Substitutions in a minibinder against a bacterial TIGR01741 family protein

The starting design is a 75-residue minibinder that lays its N-terminal loop and first two helices against a bacterial TIGR01741 family protein.

Target sequence: MLKSKKKLNYRGDNMTFEEKLSEMYNKIANEIVGMIPVEWEKVYTIAYVNDRGGEVVFNYTKPGSDELNYYMNISRDYNVSEEIFDDLWMELYRSFKKLRNIFKEEGHEPWTSCEFDFTNEGKLKVSFDYID

Starting design: MKIILIGSKEQQAEAIMRFIAVIASMAGNQELAKKILKGKVTLEELEKEEEKILEANPTEQAKEFYEQAKEILKQ

Predicted starting complex, target first:
């Protein structure tokens, strides 16, 4: 009797919600890493995203210091063209928007803000808020 | 201090190339930076700018990521 090949279509072809989140966390962290052209120790990020747009800001610390360095100063301080830096920021924003869309696609309430903090050792802390 | 990239090898390769695009911009080569971000740069094009890229960001991190970028493009 000929057996349907449907089993290969359902066994593991789709990622779980948690796996989709983990993939996006890795992507977002690496995108921020690529935007910081100097040594850093910790990154503190907050993203505000809704259906019409959003805002993503991050600060980083240099090794051995707790001083926060604002991401918008990178272009000026390290001579990265504004066009290139803006392109990188737009990709980061789209990644946070995709992260929010994963919540919607999986039937979860989409968050309105995301705290996304990590270290140069790869330790990551992500939390979501539903204000608004 | 060495930055640890996480995730799949493909995700790490994307991060490395983005970092090199930033360095190319720092070196004043915006056309190369754009080409890198579009995934259209060749190994030859990157190597042609090696000296300027490494001078623009003479950190250990940049040197390591540059060598990895060359390996990525050798595929």
């Amino acid at each position: 009797m000929l057996k349907s090949k449907k089993k290969l279509n359902y066994r593991g072809d789709n990622m779980t919600f948690e796996e989709k989140l983990s993939e996006m966390y890795n992507k977002i962290a690496n995108e921020i890493v690529g935007m910081i052209p100097v040594e850093w120790e910790k990154v503190y990020t907050i993203a505000y995203v809704n259906d019409r747009g959003g805002e993503v800001v991050f600060n980083y610390t240099k090794p051995g210091s707790d001083e926060l360095n604002y991401y918008m100063n990178i272009s000026r301080d390290y001579n990265v063209s504004e066009e290139i830096f803006d392109d990188l920021w737009m990709e980061l924003y789209r990644s946070f928007k995709k992260l929010r869309n994963i919540f919607k696609e999986e039937g979860h309430e989409p968050w309105t803000s995301c705290e996304f903090d990590f270290t140069n050792e790869g330790k990551l802390k992500v939390s979501f808020d539903y204000i608004d | 201090m060495k930055i640890i990239l996480i995730g799949s090898k493909e995700q790490q390769a994307e991060a490395i190339m983005r970092f090199i695009a930033v360095i190319a911009s720092m070196a004043g080569n915006q056309e190369l930076a754009k080409k890198i971000l579009k995934g259209k740069v060749t190994l030859e094009e990157l190597e042609k700018e090696e000296e300027k890229i490494l001078e623009a960001n003479p950190t250990e991190q940049a040197k390591e990521f540059y060598e990895q970028a060359k390996e990525i493009l050798k595929q």

In the binder's loop, Ile3 rests on target Val33 and Trp40, and Ile4 pairs its backbone with that of target Asn120. Helix 1 runs past target Asn30, Gly34, Pro37 and Val80, while helix 2 covers target Ile84 and Leu88. Both the structures and the binding outcomes are computational predictions, not measured in experiments. Each candidate makes one substitution in the template, the best design so far.

K34Y, in helix 2, is expected to leave affinity about the same. The lysine's salt bridge with target Glu83 gives way to a tyrosine that lies against Ile84 and hydrogen-bonds to Asp87. The exchange seems an even one, and the starting design remains the template.

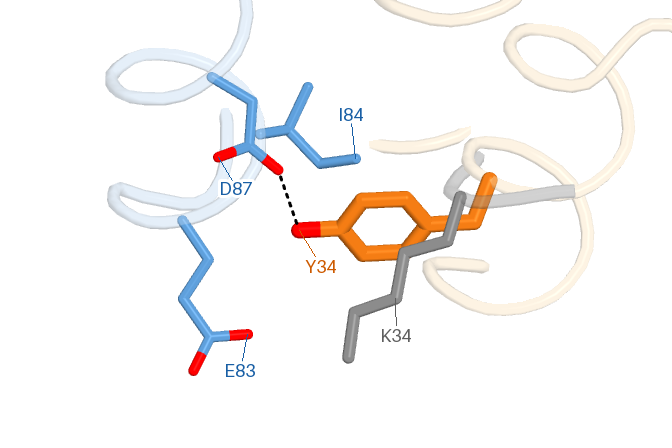
K34Y, with the old side chain in gray, the new one in orange, and target Glu83, Ile84 and Asp87 in blue. Throughout, dashed lines are the polar contacts of just the one model drawn; some don't hold up in repeat predictions, and the text doesn't count them.

Q11D, in helix 1, makes binding less likely, by the model. Glutamine hydrogen-bonds to the backbone of target Glu23, whereas aspartate only grazes Asn26 and Asn30. The shorter side chain cannot donate that bond, a loss that probably outweighs a new contact between binder Met26 and target Tyr78.

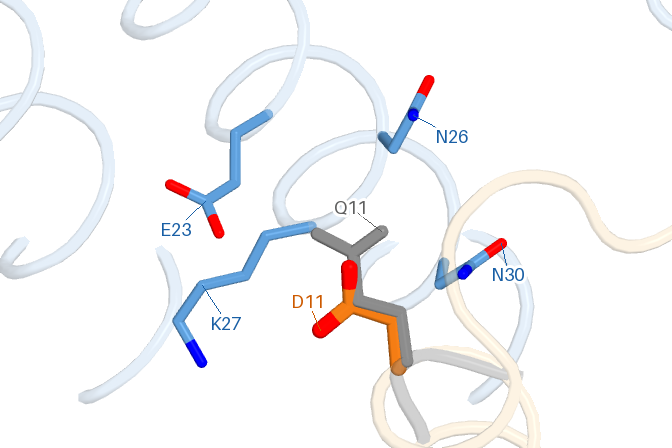
Q11D beside target Glu23, Asn26, Lys27 and Asn30.

V22Q, further along helix 1, is expected to reduce affinity sharply. Valine sits against target Val80. Glutamine keeps that contact, reaches target Met35, Pro37 and Leu88, and hydrogen-bonds to the backbones of Gly34 and Met35. Burying a longer, polar side chain in this largely nonpolar spot may cost more than the added contacts return.

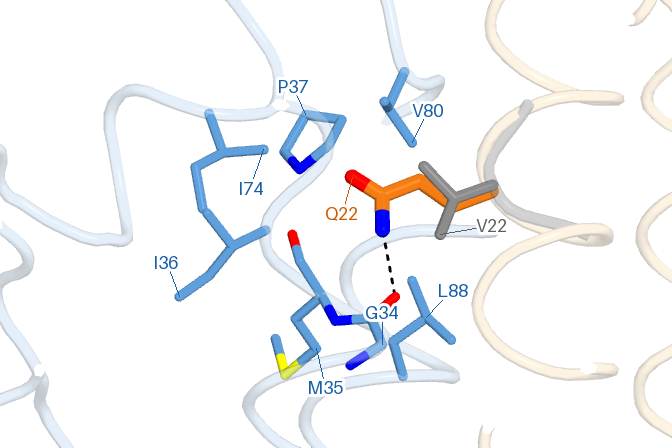
V22Q among target Gly34, Met35, Pro37, Val80 and Leu88.

I4K, in the N-terminal loop, is expected to enhance affinity, and this candidate becomes the template. Both residues make the backbone hydrogen bond with target Asn120 and lean on Glu121. With the contacts unchanged, a plausible reason is attraction between lysine and the nearby glutamate, although no salt bridge appears.

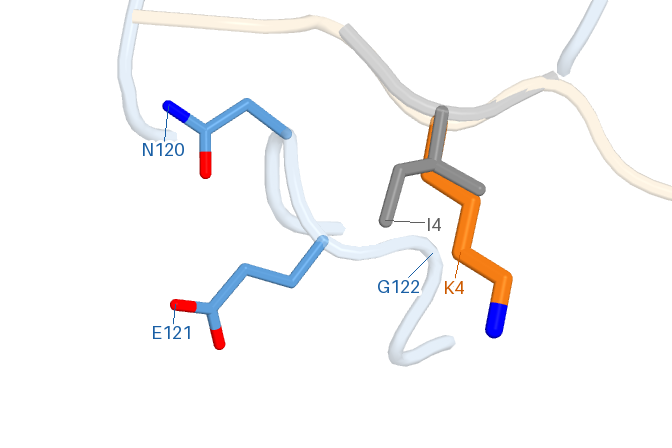
I4K next to target Asn120, Glu121 and Gly122.

With I3T, one position earlier, the model makes binding much less likely. Threonine touches target Val33 and Trp40 just as isoleucine does, but binder Phe19 loses its contact with target Gly34. A hydroxyl is probably a poor partner for this hydrophobic patch, where it would shed water without gaining a hydrogen bond.

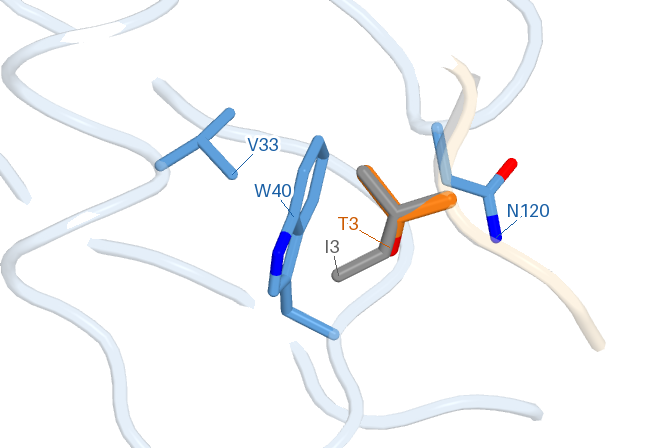
I3T with target Val33, Trp40 and Asn120.

I3V leaves predicted affinity essentially unchanged, and the template keeps Ile3. Valine preserves the contacts with target Val33 and Trp40. Because it has nearly the shape of threonine, with a methyl in place of the hydroxyl, the comparison points to polarity as threonine's problem.

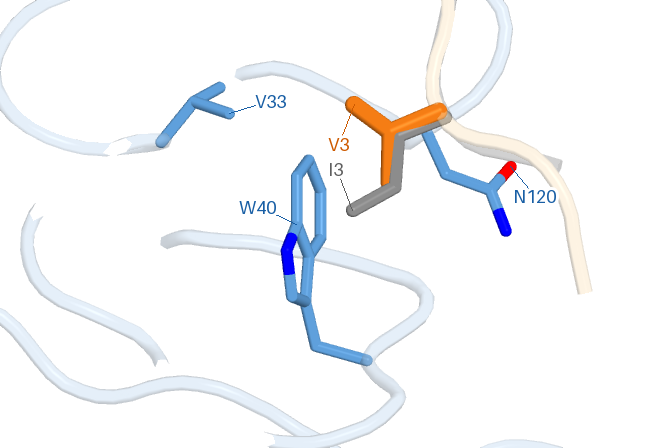
I3V with target Val33, Trp40 and Asn120.

K4F is expected to reduce affinity. The ring settles against target Phe118 and Gly122, while the backbone bond to Asn120 and the contact with Glu121 disappear. Aromatic packing apparently does not make up for losing both the backbone pairing and the positive charge.

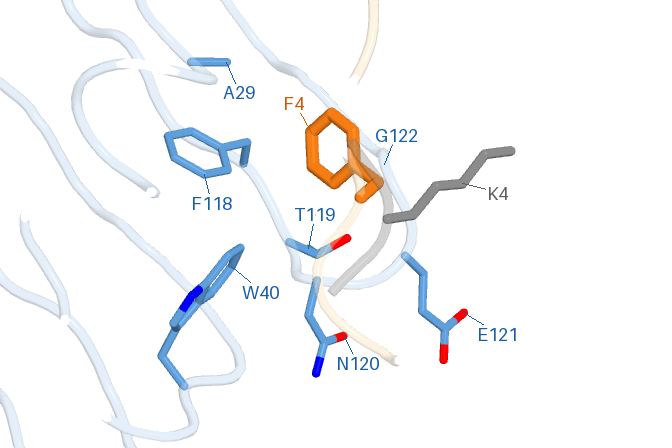
K4F near target Phe118, Asn120, Glu121 and Gly122.

The K4E candidate is far less likely to bind, by the model, so Lys4 stays. Glutamate gives up target Asn120 and Glu121 and finds no lasting partner. Binder Phe19 also leaves target Gly34, though binder Met1 reaches target Glu39. Repulsion from Glu121 would fit the series here: positive does best, neutral less well, and negative very poorly.

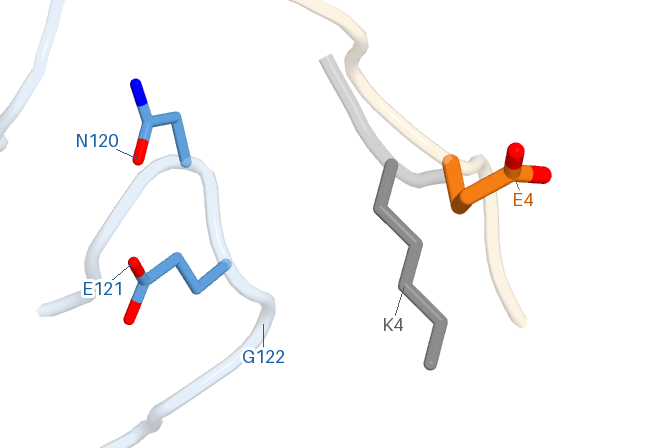
K4E next to target Asn120, Glu121 and Gly122.

R18N, in helix 1, is expected to enhance affinity greatly and joins I4K in the template. Arginine forms a salt bridge with target Glu91 and touches Glu31, but also lies near the positive Lys27. Asparagine instead tucks against target Gly34 and Leu88. Binder Glu14 gains a salt bridge with target Lys27, despite approaching the like-charged Glu31. Binder Gln11 adds a backbone hydrogen bond to target Asn30, and binder Phe19 parts from target Gly34. Removing a bulky positive side chain may relieve repulsion and let the helix seat better.

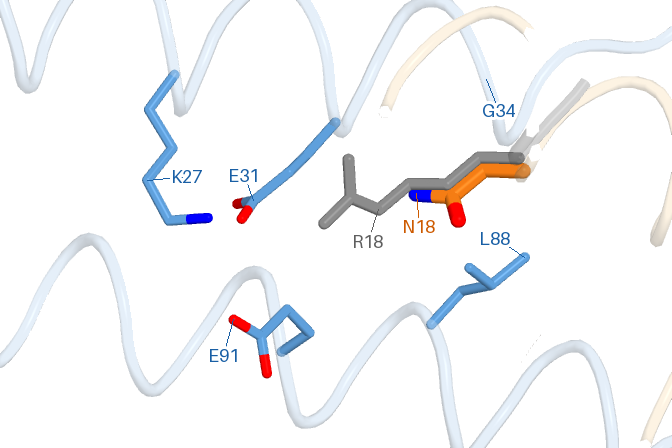
R18N amid target Lys27, Glu31, Gly34, Leu88 and Glu91.

K9P, early in helix 1, makes binding neither more nor less likely, by the model, and is not retained. Neither residue keeps a contact with the target, and proline is often tolerated in the first turn of a helix.

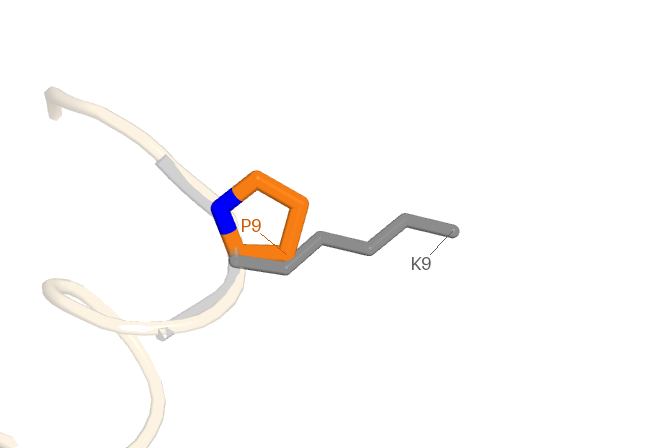
K9P, with no target residue near enough to be drawn.

Q61L, in helix 4, is expected to enhance affinity and is carried forward. Glutamine has no stable partner on the target, whereas leucine lies against Val38 and Glu39 in a target loop. Binder Ile6 also picks up target Ala29, while binder Ile3 loses target Val33. The gain probably comes from extending the interface with nonpolar packing.

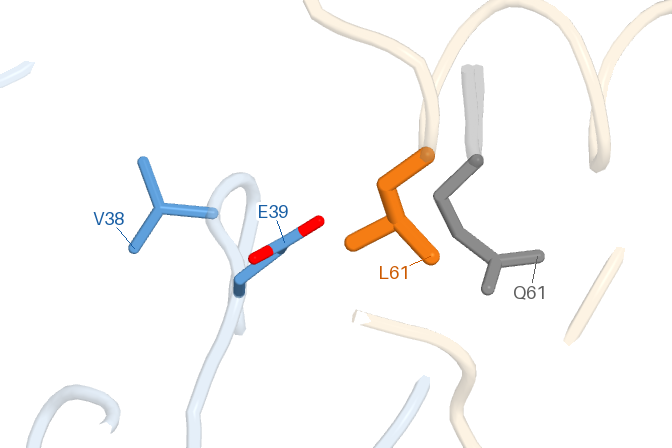
Q61L beside target Val38 and Glu39.

With I6F, in the N-terminal loop, expected affinity holds level, and the template keeps Ile6. Phenylalanine retains the contacts with target Asn26, Ala29 and Gly122 and the backbone bond to Asn30, and adds Phe118. Binder Leu5 meets target Val33, while binder Gln30 loses its packing against target Ser81. The site seems to accept a ring without rewarding it.

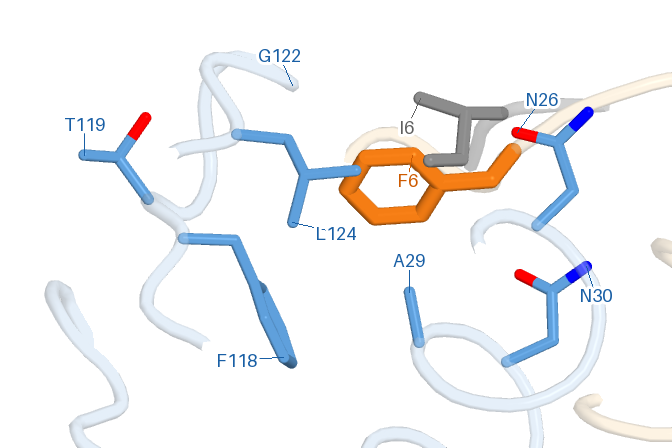
I6F among target Asn26, Ala29, Asn30, Phe118 and Gly122.

The M1N candidate is about as likely to bind as the template, by the model, and is set aside. In this template the terminal methionine has no persistent target contact, and asparagine merely brushes target Glu39, so little seems to depend on this position.

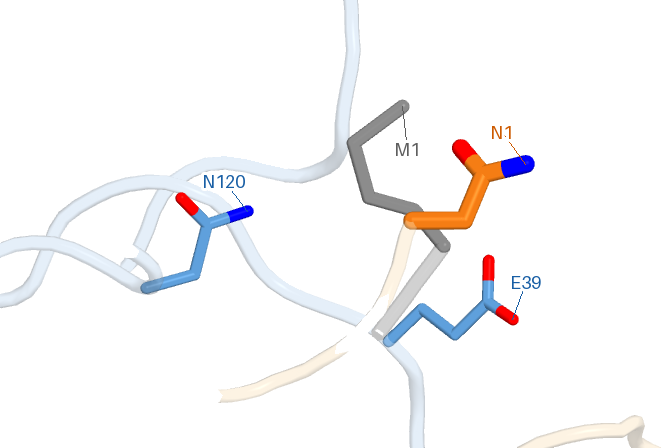
M1N near target Glu39 and Asn120.

Q12H, in helix 1, has no appreciable effect on predicted affinity and is not kept. Glutamine and histidine both only skim target Asn30, suggesting a peripheral position. A new contact between binder Leu5 and target Val33 brings no evident benefit.

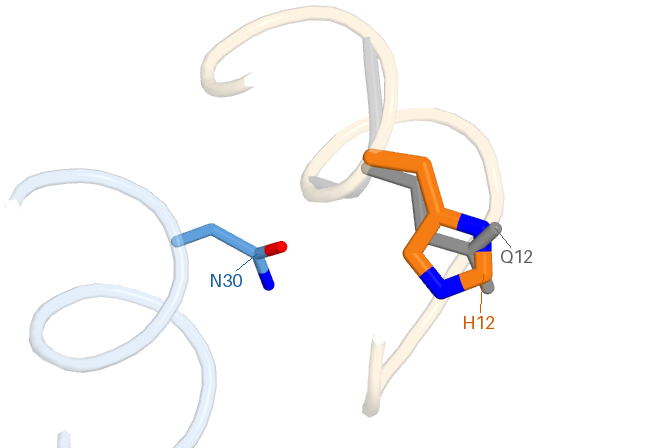
Q12H beside target Asn30.

L37P, in helix 2, is expected to reduce affinity severely. Leucine covers target Ile84 and Leu88, but with proline the model cannot place the binder reliably, so the new contacts are unknown. Proline lacks the backbone NH that helices use for hydrogen bonding, and it may distort helix 2 as well as remove hydrophobic packing.

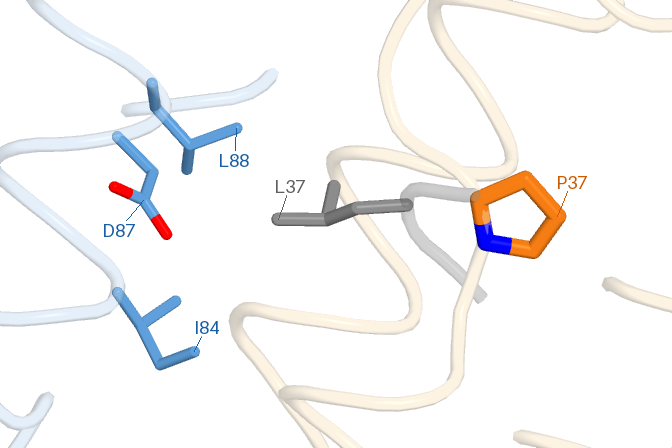
L37P with target Ile84, Asp87 and Leu88.

M26I, late in helix 1, leaves the modelled likelihood of binding much as it was. Isoleucine touches the same target residues as methionine: Pro37, Tyr78 and Val80. Binder Phe19 gains a backbone hydrogen bond with target Gly34, perhaps offsetting the loss of the contact from binder Ile6 to target Ala29 and the bond from binder Asn57 to target Pro37.

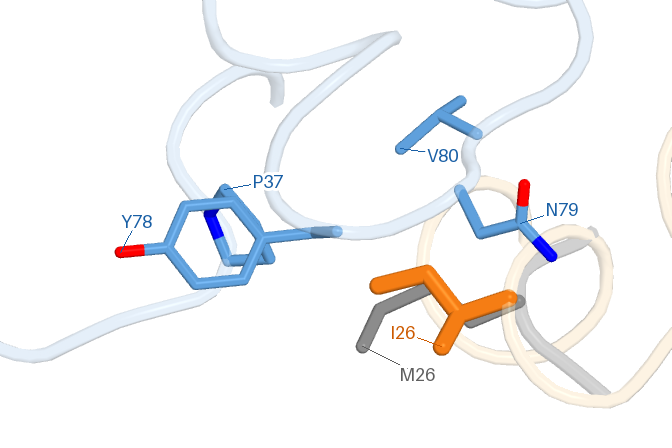
M26I with target Pro37, Tyr78, Asn79 and Val80.

M26N is expected to make little difference to affinity, and Met26 stays in the template. Asparagine gives up target Pro37 and Val80 but still touches Tyr78 and hydrogen-bonds to its backbone. Binder Phe19 again bonds to target Gly34, while binder Asn57 loses its bond to target Pro37 and binder Gln30 its packing against target Ser81. This position appears to accept either nonpolar packing or a polar bond.

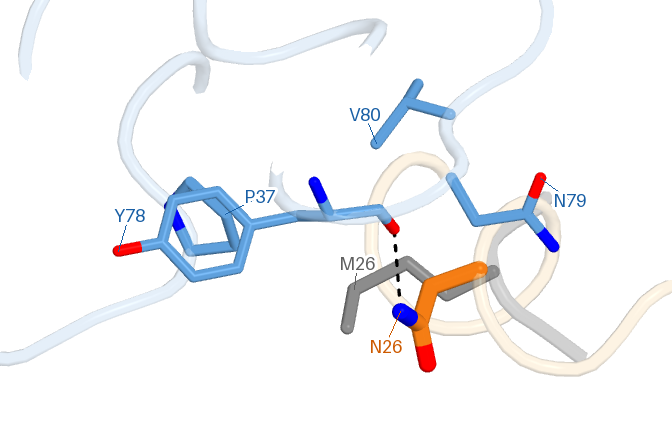
M26N with target Pro37, Tyr78, Asn79 and Val80.

I3V, now in a template that also carries R18N/Q61L, again leaves expected affinity about the same and is not adopted. Isoleucine here touches only target Trp40, and valine restores the contact with Val33. In exchange, binder Ile6 loses target Ala29 and binder Leu61 loses target Val38, so the shifts may cancel.

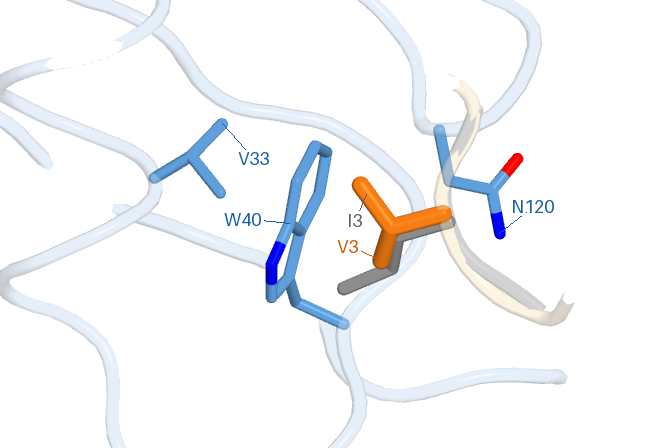
I3V beside target Val33, Trp40 and Asn120.

By the model, K34Q makes binding no more or less likely, and the template keeps Lys34. Lysine lies against target Glu83 and forms a salt bridge with it. Glutamine, like tyrosine earlier, turns to target Ile84 and hydrogen-bonds to Asp87, which suggests that the salt bridge is replaceable.

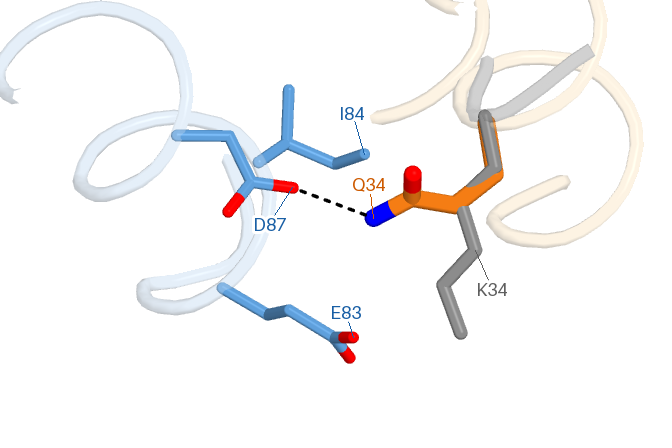
K34Q near target Glu83, Ile84 and Asp87.

The best design overall carries I4K/R18N/Q61L. By the model it is far more likely to bind than the starting design, and its interface is predicted with confidence.

Final design: MKIKLIGSKEQQAEAIMNFIAVIASMAGNQELAKKILKGKVTLEELEKEEEKILEANPTELAKEFYEQAKEILKQ

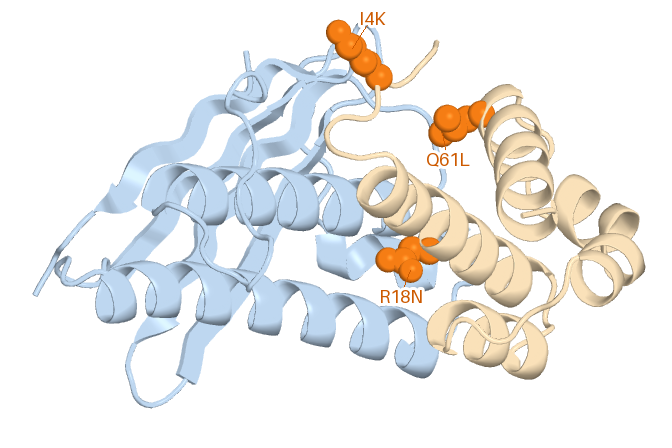
The whole final complex, with the target in pale blue, the binder in pale orange and the side chains of I4K/R18N/Q61L as orange spheres.

For this target, the predictions favor an N-terminal loop with isoleucine or valine at binder position 3 against target Trp40, and lysine at position 4, beside target Glu121 with its backbone paired to Asn120. Along the helices they favor glutamine at binder position 11 reaching the backbone of target Glu23, and a compact, neutral asparagine at 18 against target Gly34 and Leu88, with binder Glu14 paired to target Lys27. Nonpolar side chains carry much of the rest: binder Val22 on target Pro37 and Val80, binder Leu37 on target Ile84 and Leu88, and binder Leu61 on target Val38 and Glu39.

Binder positions 6, 26 and 34 touch the target but accept the alternatives tried, as do the peripheral positions 1, 9 and 12. The predictions argue against polar substitutions at 3 and 22, an acidic or aromatic residue at 4, aspartate at 11, arginine at 18 and proline at 37. They favor side chains that match the local charge and polarity, and extra contacts alone do not reliably raise predicted affinity.